The starting design is a 65-residue minibinder that rests its second and third helices against a crotonase/enoyl-CoA hydratase family protein from Gammaproteobacteria. All structures and outcomes here are computed, with changes in binding judged from predicted complexes and never measured.

Target sequence: MTYSLENSIAILRFDDGKANAVSHAFIDQMMDGLDKAEQEAGAVVVLGREGMFSAGFDLKEIQKGPEAAASLVGRGAAMMHRMFSYPMPLVAGSTGHAIAAGAFMLLASDTRVGASGDFRIGLNETAISMVLPVFGFELARTRLSKRHQTAAVIQAQLFPPEEARDAGFLDHVVDADKVEATCIEAATTLAELPTQVYGAQKRKLRENPLARMAADLN

Starting design: MKKYTEEEAYEAYDELAEKYDNGEPLTEEEEDTLEDIFYEAVIVFGPTELAPEILKLLKAIFSQR

Here is the predicted structure of the unmutated complex.
């Protein structure tokens, strides 16, 4: 991850050259970046790499066994709670595919800008014999349109970018080379809102799903 | 991340599964290949048996570590 601050906008850029898997290291970098940005920025932009936002949890870690999987997913749940409750504007630039935990990060963000192209966004857990974690159901139930929830959650449908916007994973779809600039423009506009009131409205609007997510963190 | 056709992904899976079944440890690059074809199977190929089979193999490999 790289961290930059320009005009009070913090940019957290994830590029591992592969799937941007949500590993323990990914979670550490996100949480440290969000903590740093809270002290010095007015809004946050999270970006992936060309062609990939994130393909989900670190498969090698998950497959070590139930304890390793529970540890990683539990830290992932804390990260999603931190994102969903973030006290200032959180803008995600979905630079490509966003699958499973990748899609959950979109659902946990405030404004989501996706790259047009041959990409897929969604929740594949049913197709790989997994049930969503508690934070996954809370995010999906809160952020997805009711019309799309059966297809997205129960049926594991992956959406191209325009349909992902209709479903509630994205707010805007733009040319891939315009994603970052569009995110910075949105973040800059949102940072003009009074930060304490922005955070208070977010916490009040999201108080019930946040409480259920927090109860699962133990 | 390398793109695979469905046929290429099944061939790669079969080769790596056979290597594992013969008792040969996979290299880090070969483990990365299993992850890559898993993501292709999930993202591009649609509903197939390949993604669950890759997960079973990854579980066999990593549960011993």
């Amino acid at each position: 991850m790289t961290y930059s601050l320009e005009n009070s906008i913090a940019i957290l850029r994830f590029d591992d050259g592969k799937a941007n898997a949500v590993s323990h290291a990914f979670i550490d970098q996100m949480m440290d970046g969000l903590d740093k940005a809270e002290q010095e920025a007015g809004a946050v932009v999270v970006l992936g790499r060309e062609g990939m936002f994130s393909a989900g949890f670190d498969l090698k870690e998950i497959q070590k066994g139930p304890e390793a999987a529970a540890s990683l997913v539990g830290r992932g749940a804390a990260m999603m709670h931190r994102m969903f409750s973030y006290p200032m504007p959180l803008v995600a630039g979905s630079t490509g595919h966003a699958i499973a935990a990748g899609a959950f990060m979109l659902l946990a963000s405030d404004t989501r800008v996706g790259a047009s192209g041959d990409f897929r966004i969604g929740l594949n857990e049913t197709a790989i014999s997994m049930v969503l974690p508690v934070f996954g159901f809370e995010l999906a139930r809160t952020r997805l349109s009711k019309r799309h929830q059966t297809a997205a959650v129960i049926q594991a449908q992956l959406f191209p970018p325009e349909e992902a916007r209709d479903a509630g994973f994205l707010d805007h779809v733009v040319d891939a080379d315009k994603v970052e600039a569009t995110c910075i423009e949105a973040a800059t506009t949102l940072a003009e809102l009074p930060t304490q009131v922005y955070g208070a409205q977010k916490r009040k609007l999201r108080e019930n799903p946040l409480a259920r997510m927090a109860a699962d963190l133990n | 991340m390398k793109k695979y056709t469905e046929e290429e992904a099944y061939e790669a899976y079969d080769e790596l599964a056979e290597k594992y079944d013969n008792g040969e440890p996979l290299t880090e690059e070969e483990e990365d290949t299993l992850e890559d074809i898993f993501y292709e199977a999930v993202i591009v190929f649609g509903p197939t048996e390949l993604a669950p089979e890759i997960l079973k193999l990854l579980k066999a490999i990593f549960s011993q570590r």

On binder helix 2, Asp32 and Glu35 form salt bridges with target Lys18 and Lys60, although Glu35 also lies near the negatively charged target Asp58. Further along, Phe38, Tyr39, Val42 and Ile43 cover a largely nonpolar surface that includes target Ala55, Leu59, Ile99 and Ile128. On binder helix 3, Leu55 meets target Ile128, while Leu58, Lys59, Phe62 and Ser63 gather around target Gln63.

## Design 1

The edits are Glu31Arg/Tyr39Phe/Phe62His. Binder Glu31 grazes target Lys60, Tyr39 lies against target Ala19, Ala55 and Leu59, and Phe62 covers target Lys60, Gln63 and Lys64.

The result is a large predicted loss, with no reliable placement of the binder. Arginine may be repelled by the target's lysines, and histidine offers them less nonpolar surface, but the individual effects cannot be separated.

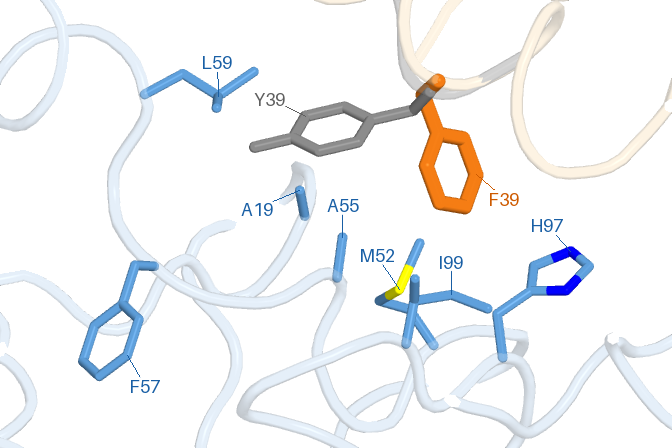
Tyr39Phe near target Ala19, Ala55 and Leu59, with the old side chain in gray, the new one in orange and target residues in blue. These views use one predicted model apiece and draw its polar contacts as dashes; the discussion ignores those that don't recur across predictions.

## Design 2

Glu31Ala/Tyr39Phe/Val42Lys again edits the starting design. Besides the acid near target Lys60 and the tyrosine over target Ala19, Ala55 and Leu59, it replaces a valine touching target Asn124.

This design underperforms badly in silico, and its position on the target is uncertain. Lys42 may bring charge into a poorly solvated spot. Tyr39Phe is common to both designs so far, but neither isolates it.

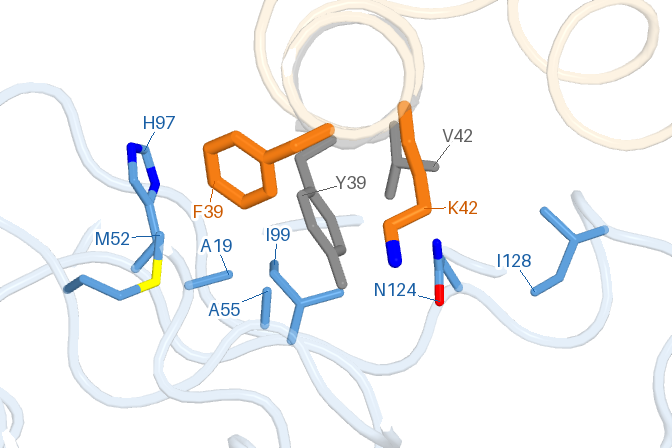
Tyr39Phe and Val42Lys beside target Ala19, Ala55, Asn124 and Ile128.

## Design 3

Thr48Tyr/Lys59His/Phe62Met changes helix 3. Binder Thr48 has no consistent partner, Lys59 leans on target Gln63, and Phe62 spans target Lys60, Gln63 and Lys64.

The combination is predicted to bind more tightly and becomes the working design. His59 adds a hydrogen bond to the backbone of target Gln63, Met62 keeps the phenylalanine's partners, and Tyr48 just reaches target Ala127. Binder Glu31 takes over from Glu35 in bridging to target Lys60. The new hydrogen bond and a flexible methionine suited to long target side chains could both contribute.

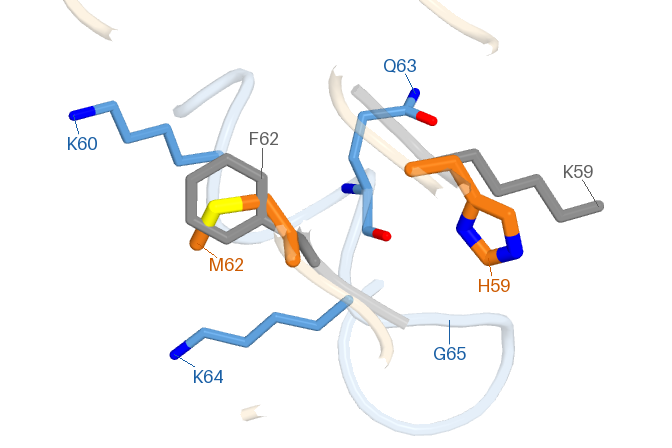
Phe62Met and Lys59His alongside target Lys60, Gln63 and Lys64.

## Design 4

Tyr39Leu is a single edit to a ring that, in the working design, contacts target Ala19 and Ala55.

Predicted binding is essentially unchanged, so the edit is not kept. Leu39 retains only target Ala55. Binder Val42 gains contact with target Asn124, while Met1 and Glu35 lose their links to the target loop around Lys18. The aromatic ring at position 39 appears dispensable.

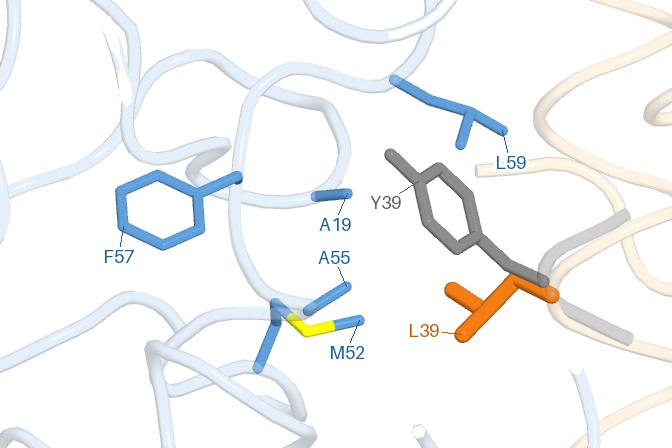
Tyr39Leu facing target Ala19, Ala55 and Leu59.

## Design 5

Next comes Met1Arg/Asp32Arg/Glu35Tyr/Ile43Met. Binder Met1 touches target Lys18 and Met52 and hydrogen-bonds to Gly17 through the backbone. Asp32 pairs with target Lys18 and Lys60, Glu35 contacts those same lysines, and Ile43 sits against target His97, Ile99 and Arg120.

This is a far poorer predicted binder, with no dependable docked arrangement. Removing two acids and adding two arginines next to target lysines probably turns attraction into repulsion, though Met43 may also matter.

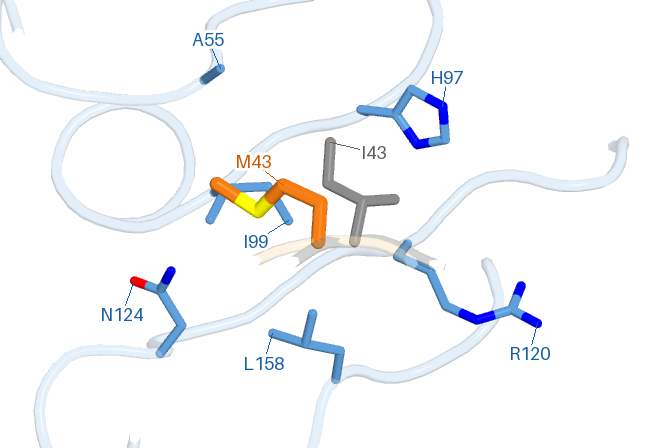
Ile43Met near target His97, Ile99 and Arg120, with the variant overlaid on the earlier design's pose.

## Design 6

In Val42Trp/Tyr48Asp/His59Tyr, the outgoing valine brushes target Asn124, Ile128 and Leu158, the tyrosine skims target Ala127, and the histidine hydrogen-bonds to target Gln63.

A large predicted loss follows, and the binding mode is unresolved. Tryptophan may be too bulky for the valine's space, aspartate is a poor match for a nonpolar patch, and Tyr59 may be unable to reproduce the histidine's bond.

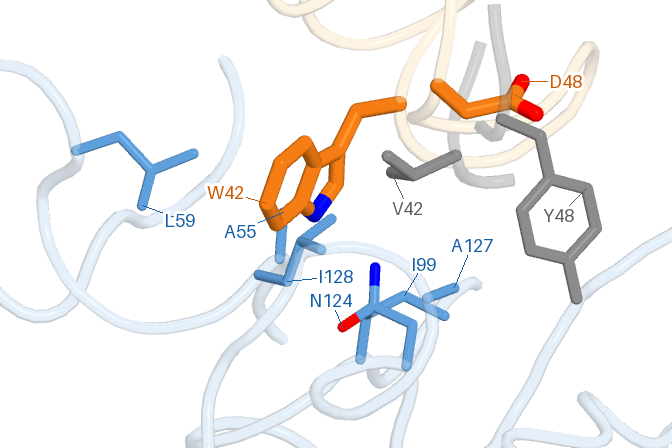
Val42Trp and Tyr48Asp near target Asn124, Ala127 and Ile128.

## Design 7

The edits are Phe38Tyr/Pro47Asp/Ala60Gln. Binder Phe38 contacts target Leu59 and Ile128, Pro47 rests on target Ala127, and Ala60 makes no lasting contact.

This version outperforms the working design in silico and replaces it. Tyr38 stays against target Leu59 but leaves Ile128, and neither Asp47 nor Gln60 engages the target. The contacts do not explain the gain. Aspartate just before helix 3 could stabilize the start of that helix, but this is conjecture.

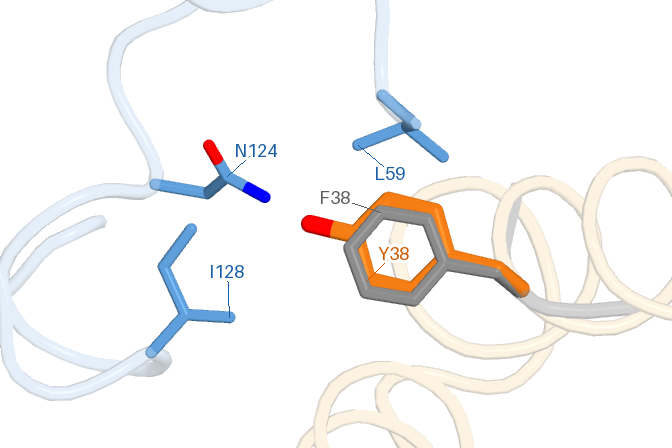
Phe38Tyr among target Leu59, Asn124 and Ile128.

## Design 8

Glu31Ile/Tyr39Gln/Tyr48Leu replaces a salt bridge to target Lys60, a ring over target Ala19, Ala55 and Leu59, and another ring against target Ala127.

The design is predicted to bind more weakly and is set aside. Ile31 still touches target Lys60 but cannot pair with its charge, Gln39 only grazes target Ala55, and Leu48 keeps target Ala127. The other acids rearrange: binder Asp32 and Glu35 release target Lys18, Asp36 picks it up, and Glu35 bridges to target Lys60. Losing Glu31's charge is one plausible cause.

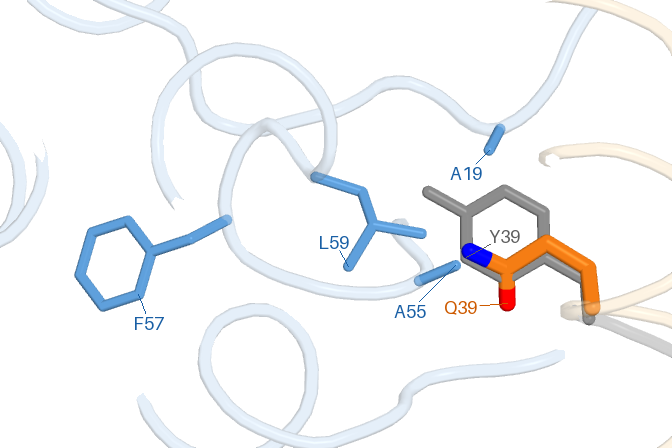
Tyr39Gln beside target Ala19, Ala55 and Leu59.

## Design 9

Pro52Met alters a single helix 3 residue that has no regular contact with the target.

It brings a predicted gain and is carried forward. Met52 reaches target Ile128, so the likely benefit is extra hydrophobic contact from a longer side chain. Removing proline may also help the helix by restoring a backbone hydrogen-bond donor.

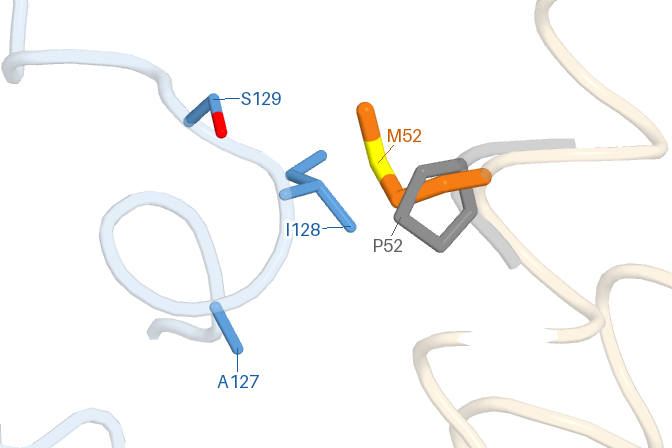
Pro52Met next to target Ala127, Ile128 and Ser129.

## Design 10

Tyr38Arg/Leu55Met/Met62Lys changes the binder residues lying against target Leu59, against target Ile128, and across target Lys60, Gln63 and Lys64, respectively.

The variant is predicted to bind much more weakly, and no trustworthy complex emerges. Arg38 would put charge against a leucine, and Lys62 would sit between target lysines. Either seems more disruptive than the conservative edit at 55.

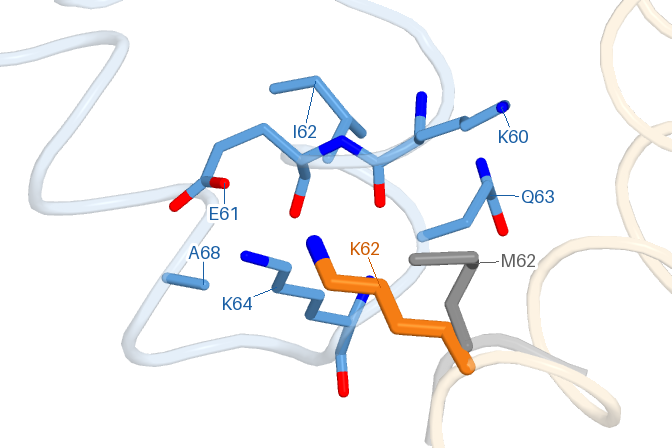
Met62Lys near target Lys60, Gln63 and Lys64, with the variant superimposed on the earlier design's pose.

## Design 11

The edits are Asp32Gly/Ile43Met/Leu55Phe. Binder Asp32 bridges to target Lys18 and Lys60, Ile43 contacts target His97, Ile99 and Arg120, and Leu55 meets target Ile128.

In silico, this design underperforms by a wide margin. Gly32 loses the salt bridges, and Met43 trades target Arg120 for Met52. Phe55 spreads over target Leu59, Gln63, Ile128 and Met130, while binder Tyr48 loses contact with target Ile128 and His59 no longer nestles against target Gln63. The larger ring may displace its neighbors, and glycine may weaken helix 2 as well as removing charge.

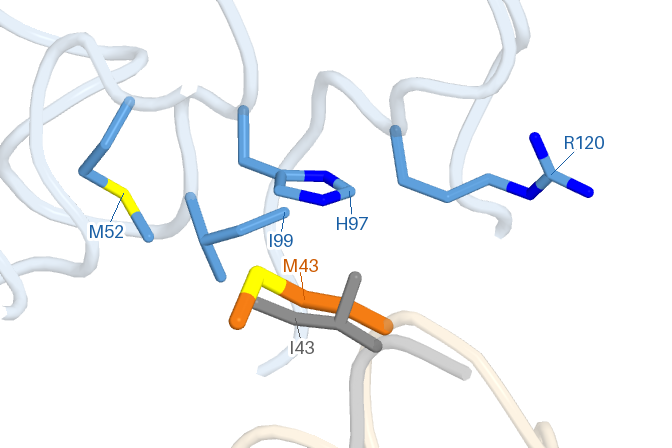
Ile43Met among target Met52, His97, Ile99 and Arg120.

## Design 12

Glu35Phe/Tyr38Lys/His59Tyr replaces the acid beside target Lys60 and Asp58, the ring on target Leu59, and the histidine bonded to the backbone of target Gln63.

The predicted loss is large, leaving the binder without a well-defined position. As in design 10, position 38 receives a positive charge facing a hydrophobic residue. An aromatic at 35 and tyrosine at 59 also recur from earlier losses, so several causes are possible.

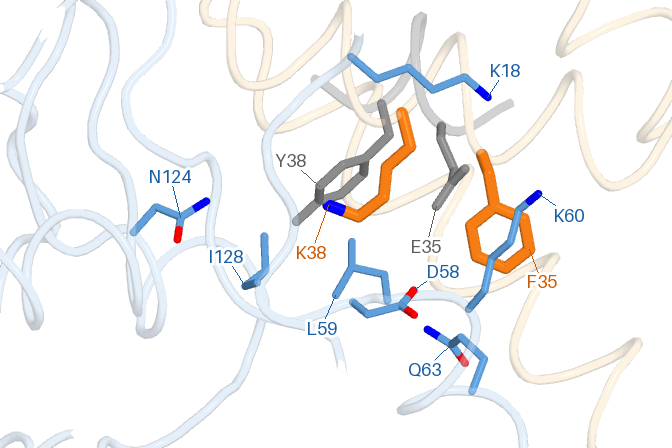
Glu35Phe and Tyr38Lys near target Asp58, Leu59 and Lys60.

## Design 13

Tyr48Ile/Met52Val/His59Asp edits helix 3, where Tyr48 covers target Ala127 and Ile128, Met52 touches target Ile128, and His59 bonds to target Gln63.

It is a much poorer predicted binder. Ile48 keeps only target Ala127, Val52 scarcely reaches that alanine, and Asp59 loses the hydrogen bond. New contacts from binder Tyr38 and Val42 to target Asn124 do not compensate. The shorter side chains probably leave target Ile128 and Gln63 less well covered.

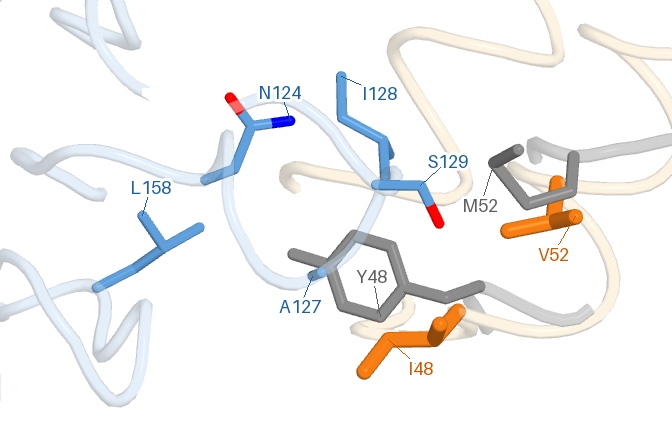
Tyr48Ile and Met52Val opposite target Ala127 and Ile128.

## Design 14

The edits are Glu35Val/Tyr39Asn/Glu53Asp/Arg65Gln. Binder Glu35 lies against target Lys60 and close to Asp58, and Tyr39 contacts target Ala19, Ala55 and Leu59. Glu53 and Arg65 have no persistent partners.

This set is a better predicted binder and becomes the working design. Val35 keeps the contact with target Lys60 without placing negative charge near Asp58, which may explain the gain. Asn39 only brushes the target alanines, consistent with the ring being dispensable in design 4. Asp53 and Gln65 remain out of contact.

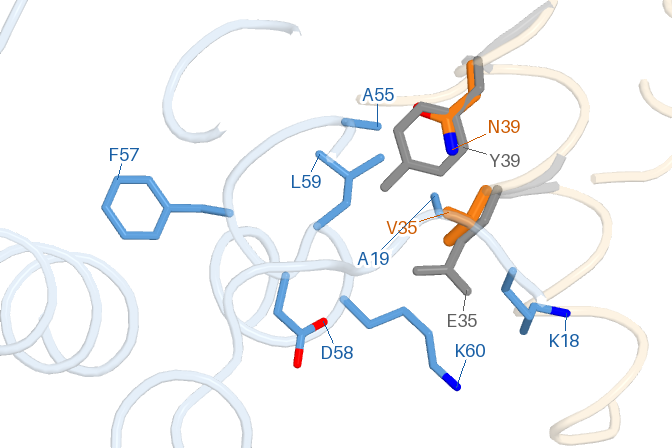
Glu35Val and Tyr39Asn beside target Ala19, Ala55, Asp58 and Lys60.

## Design 15

Leu55Ala shortens a side chain that contacts target Leu59 and Ile128.

The two designs perform about equally in silico, and leucine is retained. Ala55 gives up both contacts and only grazes target Gln63. The leucine apparently contributes little, perhaps because other binder residues also cover these target side chains.

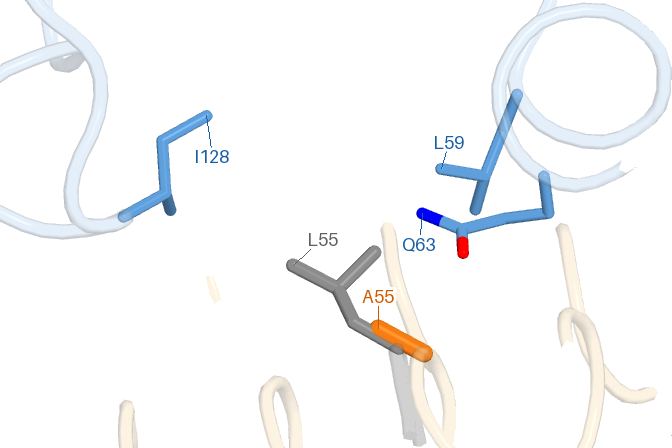
Leu55Ala near target Leu59, Gln63 and Ile128.

## Design 16

In Glu28Phe/Asp36His/Tyr48Phe/Leu55Phe, the outgoing Glu28 skims target Lys60 and Asp36 has no stable partner. Tyr48 lies over target Ala127 and Ile128, and Leu55 meets target Leu59 and Ile128.

The outcome is a large predicted loss. Phe28 and His36 add no contacts, and Phe48 loses target Ile128. Phe55 contacts target Leu59 and Gln63, while binder His59 draws away from Gln63, as in design 11. That repetition suggests crowding by Phe55, though removing two acids may also weaken attraction to the target's lysines.

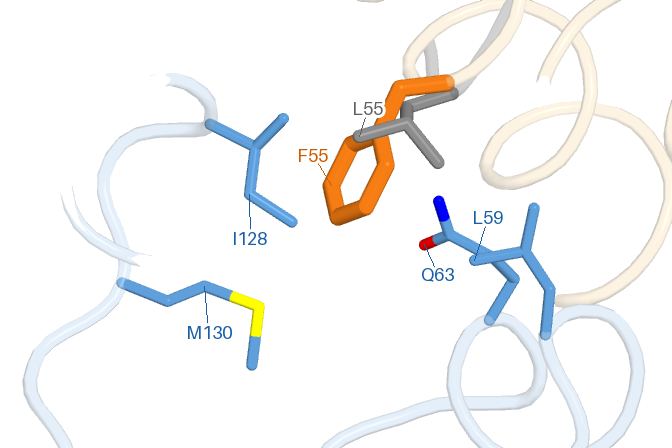
Leu55Phe among target Leu59, Gln63, Ile128 and Met130.

## What the predictions favor

Design 14 is the best overall, with a confidently modelled interface and much tighter predicted binding than the start. It accumulates the edits of designs 3, 7, 9 and 14.

Final design: MKKYTEEEAYEAYDELAEKYDNGEPLTEEEEDTLVDIYNEAVIVFGDYELAMDILKLLHQIMSQQ

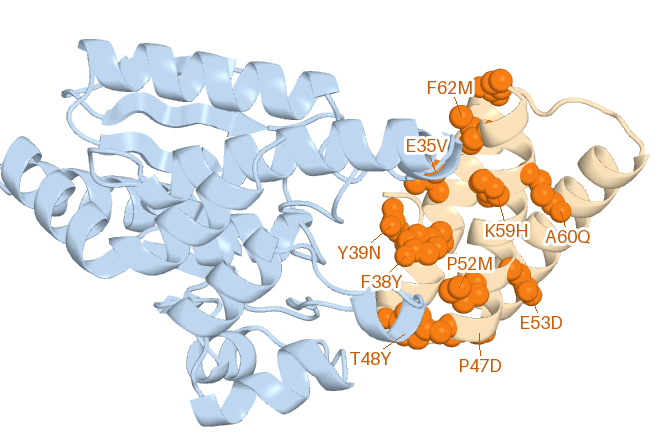
The final complex, with the target in pale blue, the binder in pale orange and side chains that differ from the start as orange spheres.

The predictions favor acids at binder positions 31 and 32 to pair with target Lys60, and a compact, uncharged residue at 35 near target Asp58. They favor hydrophobic cover from Tyr38 and Leu58 on target Leu59, Ile43 against target His97, Ile99 and Arg120, and long or aromatic side chains, Met52 and Tyr48, on target Ile128. Around target Gln63, the preferred residues are His59 for the backbone hydrogen bond and Met62 to span the neighboring lysines. Positions 39 and 55 tolerate smaller side chains.

Among these preferences, only the benefit of Met52 and the tolerance at 39 and 55 rest on single edits. The combined edits suggest avoiding positive charge at 31, 32, 38, 42 and 62, added aromatic bulk at 35, 42 and 55, and replacements for Ile43, Tyr48 or His59.